Designing a helical minibinder against orotate phosphoribosyltransferase

How can a small helical protein cover greasy side chains without stranding the polar groups among them? That is the problem at this site on orotate phosphoribosyltransferase from Chlorobium phaeobacteroides, where helices, strands and loops bring nonpolar and charged residues together. All structures and outcomes here are computed, and none comes from an experiment.

Target sequence: MNQPPMLDIFRSTGALLEGHFKLTSGRHSNTYFQCAKVLQHPEHLSAVCHKIAAHFSQKGVDTVISPAIGGIVAGTETGRQLGVKTIFAERKDGRMTIRRGFSVAPGEKVLVIEDVITTGGSVQEVIELLKNAGALIIGVGCVVDRSNGKVRLTDDQYAVLSMEVVSYAPEECPLCKEGMPIDAPGSRANQQP

Starting binder: QRRRRERRRAQRQFAEAAVEYLRERAEANRNGGADGDDDDEIEILLDVLQEYLQQFNAAEAAR

The binder has 63 residues, forming two helices joined by a loop. Each variant is built on, and compared with, the parent sequence, meaning the best design so far.

We begin with Y21F and L49M. In the binder's first helix, Tyr21 lies against the target's Ala68, Ile69, Ile72, Phe88, Glu90 and Arg100; in the second, Leu49 touches its Ile72 and Val73. Computed binding goes up sharply, and this becomes the parent sequence. Phe21 keeps the same neighbors, while Met49 also reaches the target's Thr76. Shedding a hydroxyl in greasy surroundings may help, as may methionine's reach, but their effects cannot be separated.

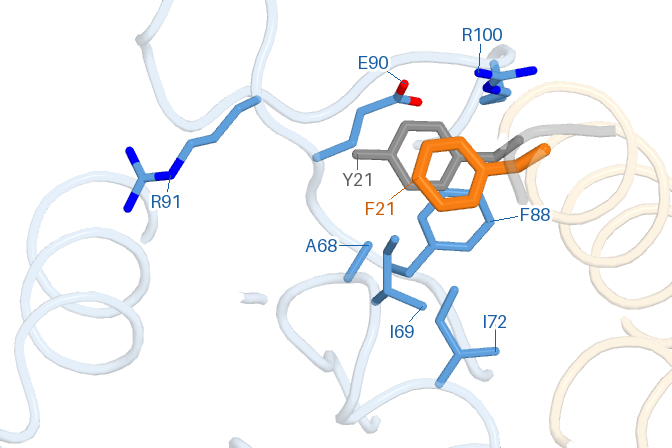
Y21F near the target's Ile69, Ile72, Phe88 and Arg100, with the old side chain gray, the new one orange and target residues blue. Here and below, any dashes link polar atoms that lie close in one sampled model; the text follows the consensus of the predictions, so the two can differ.

Next come F14D and I44K. The binder's Phe14 rests on the target's Thr76, Thr86, Ile87, Phe88 and Phe102, and Ile44 on its Ala36 and Gln40. The variant scores far below the parent sequence and is dropped. Asp14 retains only Thr86, hydrogen bonding to its backbone, and Lys44 only Gln40. Trading nonpolar cover for charges is the likely cost.

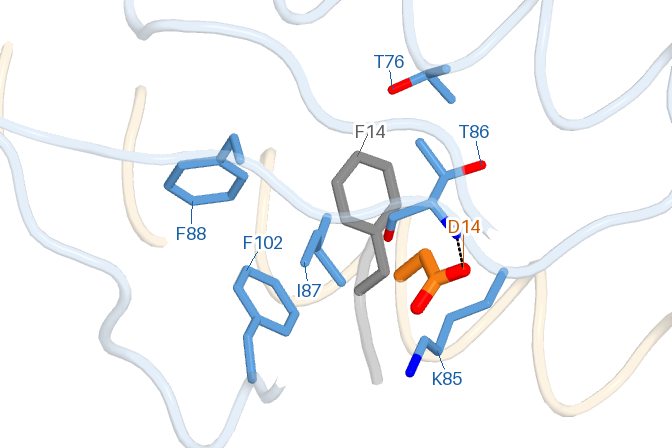
F14D among the target's Thr76, Thr86, Phe88 and Phe102.

E24W and E41I replace two binder acids: Glu24, paired with the target's Arg100, and Glu41, near its like-charged Asp115. Predicted affinity is lower, so neither is kept. Trp24 finds no stable partner, and Ile41 merely grazes the target's Ala36. Relieving the apparent repulsion seems not to offset whatever is lost.

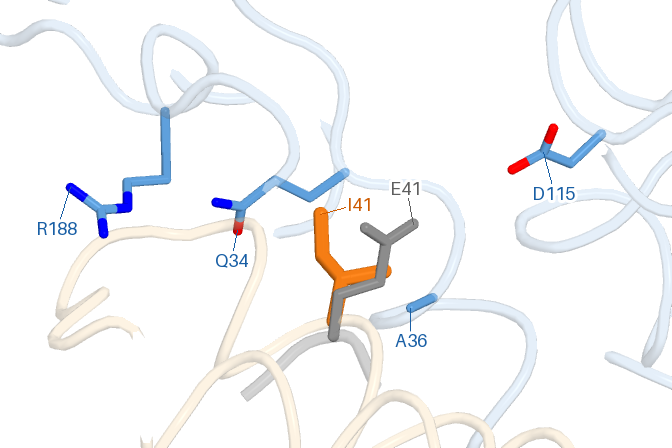
E41I near the target's Gln34, Ala36 and Asp115.

R7L, A10N, Q11H and F14H alter the first helix. Arg7 hydrogen bonds to the target's Gly83 backbone, Ala10 has no steady partner, Gln11 brushes the target's Val84, and Phe14 sits as before. The set is predicted to improve binding and joins the parent sequence. Leu7 lies on the target's Gly83 and Val84. Asn10 and His14 hydrogen bond to its Thr86 backbone, and His11 to its Val84 backbone. His14 also bonds to Thr76 while keeping phenylalanine's neighbors. Together they plausibly satisfy a strand edge without giving up packing.

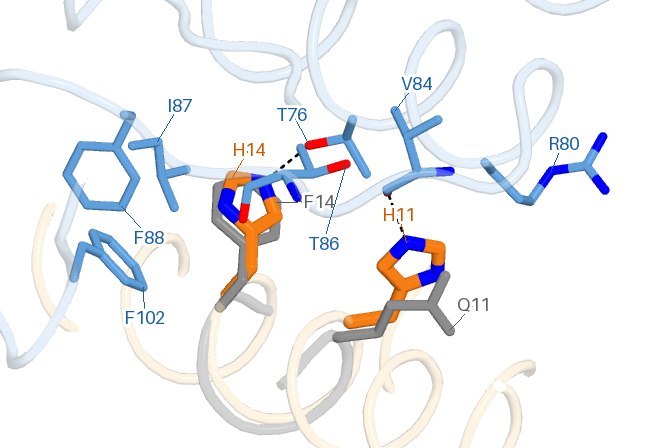
F14H and Q11H beside the target's Thr76, Val84, Thr86 and Phe88.

Consider R25F and D37K, where the binder's Arg25 touches the target's Ile69 and its loop residue Asp37 touches the target's Thr24. Computed binding holds level, and the parent sequence stays. Phe25 and Lys37 both meet Ile69, and Lys37 pairs with the target's Asp115. Contacts lost elsewhere may cancel the gain.

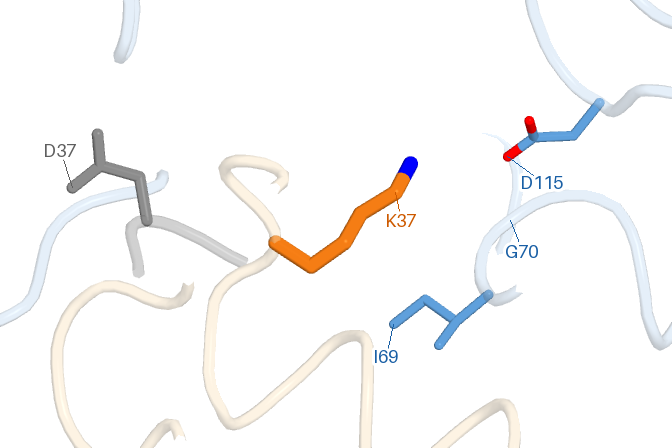
D37K near the target's Ile69, Gly70 and Asp115, with the old binder overlaid on the new pose.

Another variant combines A17E, A18S, D35A and D37E. Ala17 sits against the target's Phe88, Arg100 and Phe102, Ala18 skims its Ile72 and Phe88, Asp35 grazes its Arg188, and Asp37 meets its Thr24. Predicted affinity is about the same, so nothing carries forward. Glu17 forms a salt bridge with Arg100 while the binder's Glu24 loses its own, suggesting a simple exchange of partners.

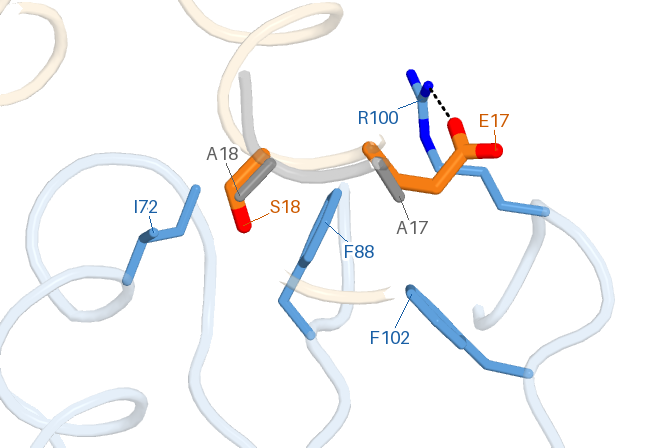
A17E and A18S beside the target's Ile72, Phe88, Arg100 and Phe102.

D47R and E51R reverse two second-helix charges that lack steady target contacts. The variant scores alongside the parent sequence and is set aside. Arg47 brushes the target's Gln40 and Arg51 reaches its Pro42, probably too peripherally to matter.

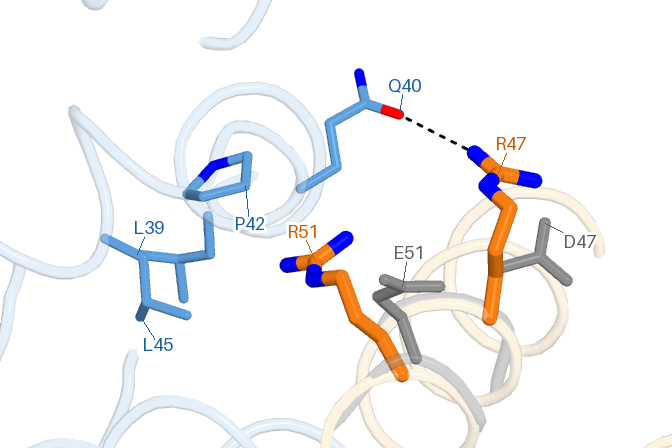
E51R and D47R near the target's Gln40 and Pro42.

N10M, H14K, M49N and Y52D span both helices. Asn10 and His14 hold the target's strand at Thr86, Met49 covers its Ile72, Val73 and Thr76, and Tyr52 lies on its Thr76 and Arg80. These changes are predicted to destabilize the complex severely and are discarded. No reliable binding arrangement emerges, so new contacts cannot be assigned. Disturbing both helices' footholds at once may be responsible.

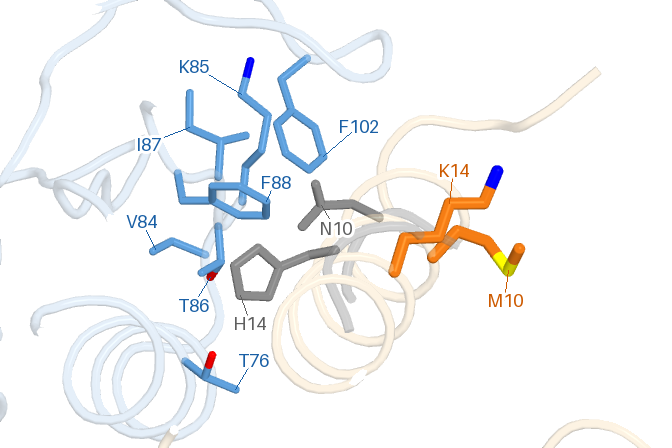
H14K and N10M near the target's Thr76, Thr86 and Phe88, with the variant superimposed on the earlier design's pose.

Now take Q13E, A17L, A18Q and N29D. Gln13 hydrogen bonds to the target's Arg100 backbone and touches its Phe102, both alanines adjoin its Phe88, and Asn29 grazes its Arg188. Computed binding goes down steeply, leaving the parent sequence in place. Glu13 and Asp29 have no steady partners, and Leu17 keeps only Phe102. Gln18 bonds to the target's Thr76, but the binder's Asn10 loses its backbone bond and His14 some packing. The larger side chains may displace the helix.

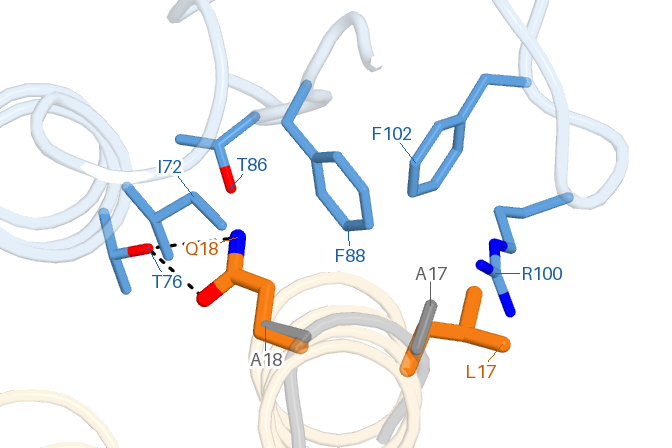
A17L and A18Q among the target's Ile72, Thr76, Phe88 and Phe102.

H14Y comes with E24R, G33H and D35N. His14 bridges the target's Thr76 and Thr86, Glu24 pairs with its Arg100, and Gly33 and Asp35 make little or no contact. Predicted binding is essentially unchanged, and the variant is not adopted. Tyr14 preserves most of the packing and hydrogen bonds to the target's Ile72 backbone, so another polar ring apparently fits. Arg24 loses the salt bridge, suggesting that this pairing is dispensable.

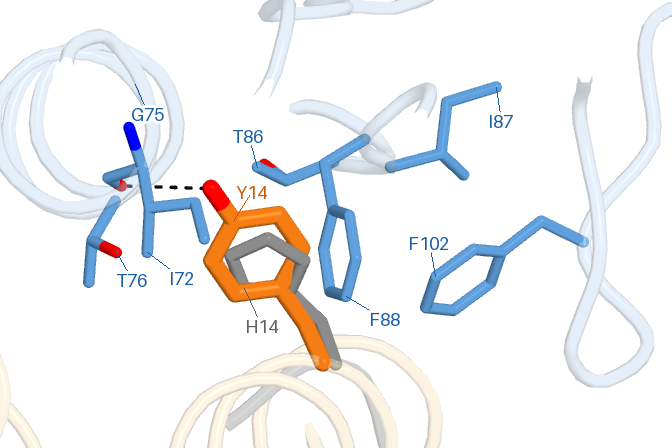
H14Y beside the target's Ile72, Thr76, Thr86 and Phe88.

In A17I, E20S, M49F and Y52M, the old Ala17 and Glu20 both meet the target's Arg100, the latter through a salt bridge, while Met49 and Tyr52 share its Thr76. This variant scores below the parent sequence and is dropped. Ile17 and Phe49 keep their predecessors' neighbors, Met52 retains only Thr76, and Ser20 loses the bridge. Asn10 again loses its backbone bond, perhaps because added bulk shifts the binder.

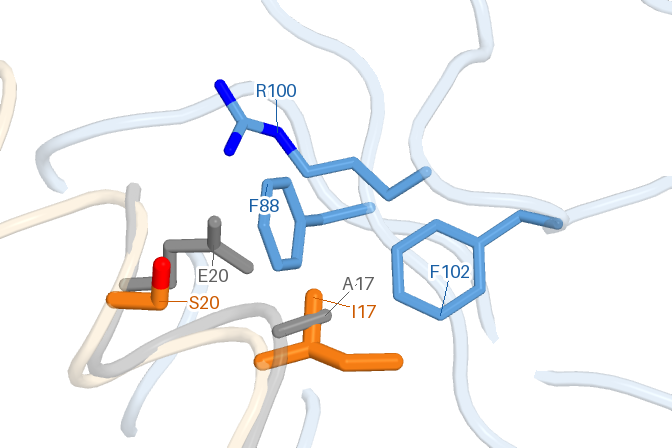
A17I and E20S near the target's Phe88, Arg100 and Phe102.

Y52M also appears with R25L, G33V and D37E. Tyr52 contacts the target's Thr76 and Arg80, Arg25 its Ile69 and Asp37 its Thr24, while Gly33 is free. Computed binding scarcely moves, so the parent sequence stands. Met52 lies on the target's Thr76 and Glu77, and Leu25 and Glu37 on its Ile69. Methionine at 52 thus seems unlikely to explain the previous decline by itself.

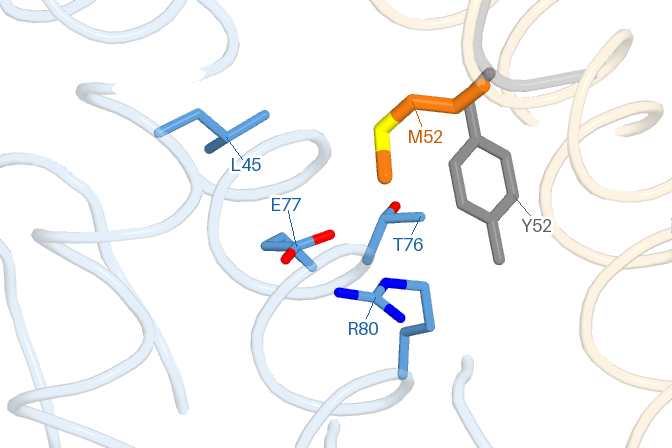
Y52M near the target's Thr76, Glu77 and Arg80.

We turn to L22A, A34I, D39V and L45K. The binder's Leu45 covers the target's Ala36, Ile69 and Val73; the other three only skim the target. Predicted affinity is comparable, and the changes are not retained. Lys45 still touches Ile69 and Val73, hydrogen bonds to the target's Gly70 backbone and pairs with its Asp115. The charge is probably tolerated because it finds partners.

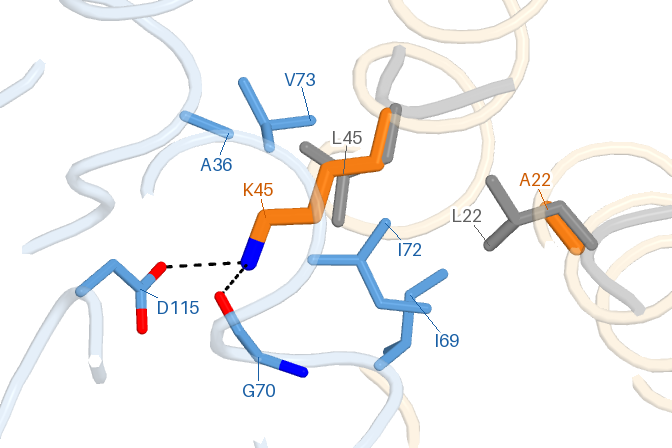
L45K and L22A near the target's Ile69, Gly70, Val73 and Asp115.

R25Q and G36P replace the binder's Arg25, on the target's Ile69, and Gly36, which brushes its Arg188. The variant scores about level and is left behind. Gln25 still meets Ile69, and Pro36 grazes the target's Gly186. Position 25 appears indifferent to charge.

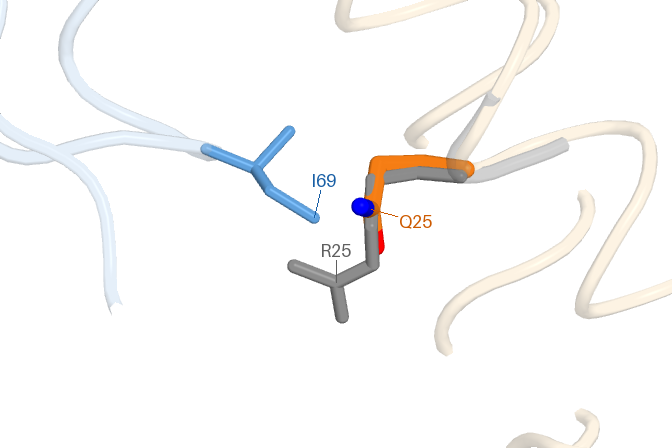
R25Q beside the target's Ile69.

H14I is joined by D39P, E41N and I44V. His14 bonds to the target's Thr76 and Thr86, Asp39 skims its Arg188 and Gln191, Glu41 touches its Gln34, and Ile44 its Ala36 and Gln40. The combination is predicted to impair binding and is dropped. Val44 keeps its neighbors, Pro39 meets the target's Ala189, and Asn41 makes little contact. Ile14 loses Thr76 and both hydrogen bonds, a plausible contributor to the decline.

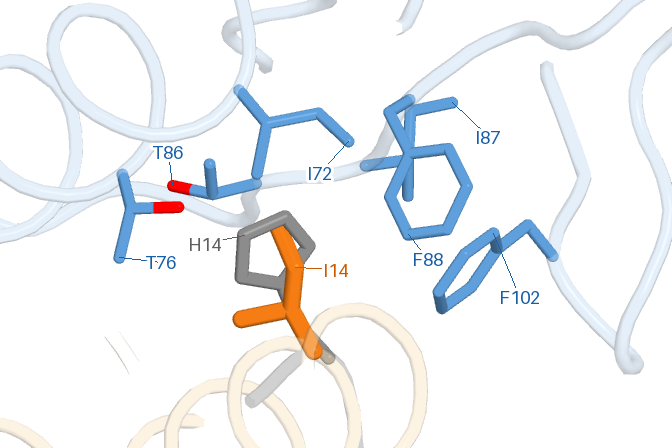
H14I among the target's Thr76, Thr86, Phe88 and Phe102.

H14W accompanies A34T, D35F and D39L. His14 sits between the target's Thr76 and its strand, while the other three graze its Arg188. Predicted affinity is much lower, and the parent sequence remains. Trp14 keeps the Thr86 backbone bond but leaves Thr76 and Phe88 for the target's Val84 and Lys85, and the binder's Asn10 loses its hold. The double ring may be too large, though the other changes could contribute.

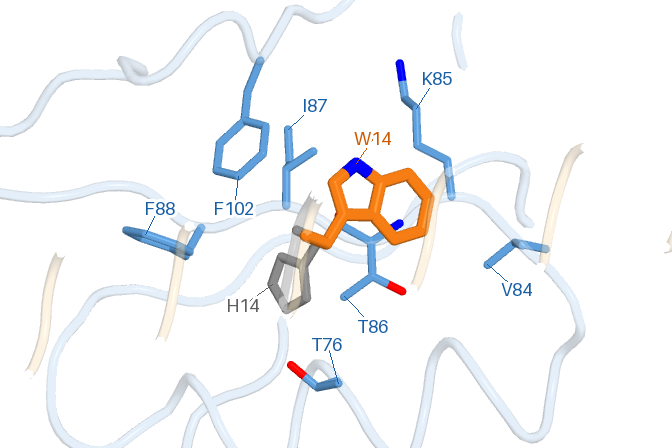
H14W near the target's Thr76, Val84, Thr86 and Phe88.

The best design carries R7L, A10N, Q11H, F14H, Y21F and L49M, and its computed binding is far above that of the start.

Final sequence: QRRRRELRRNHRQHAEAAVEFLRERAEANRNGGADGDDDDEIEILLDVMQEYLQQFNAAEAAR

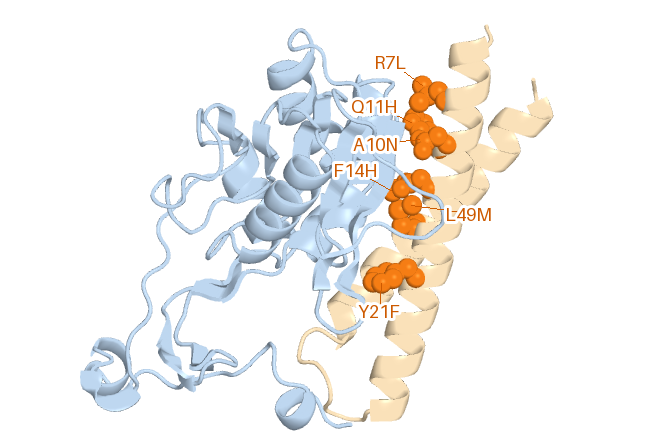
The final complex, with the target pale blue, the binder pale orange and side chains that differ from the start as orange spheres.

The predictions favor a first helix that combines packing with hydrogen bonds to the target's strand: Leu7, Asn10, His11 and a single polar ring, histidine or tyrosine, at binder position 14. They also favor Phe21 against the target's Ile69, Ile72 and Phe88, and Met49 within a largely nonpolar second-helix face over its Val73 and Thr76. The binder's Gln13 and Glu20 engage the target's Arg100 and seem worth keeping, while positions 25, 47, 51 and much of the loop appear permissive. Because changes came in groups, the warnings are inferences: avoid charged, branched or oversized side chains at 14, bulky aliphatic ones at 17, and simultaneous polar replacements at 49 and 52.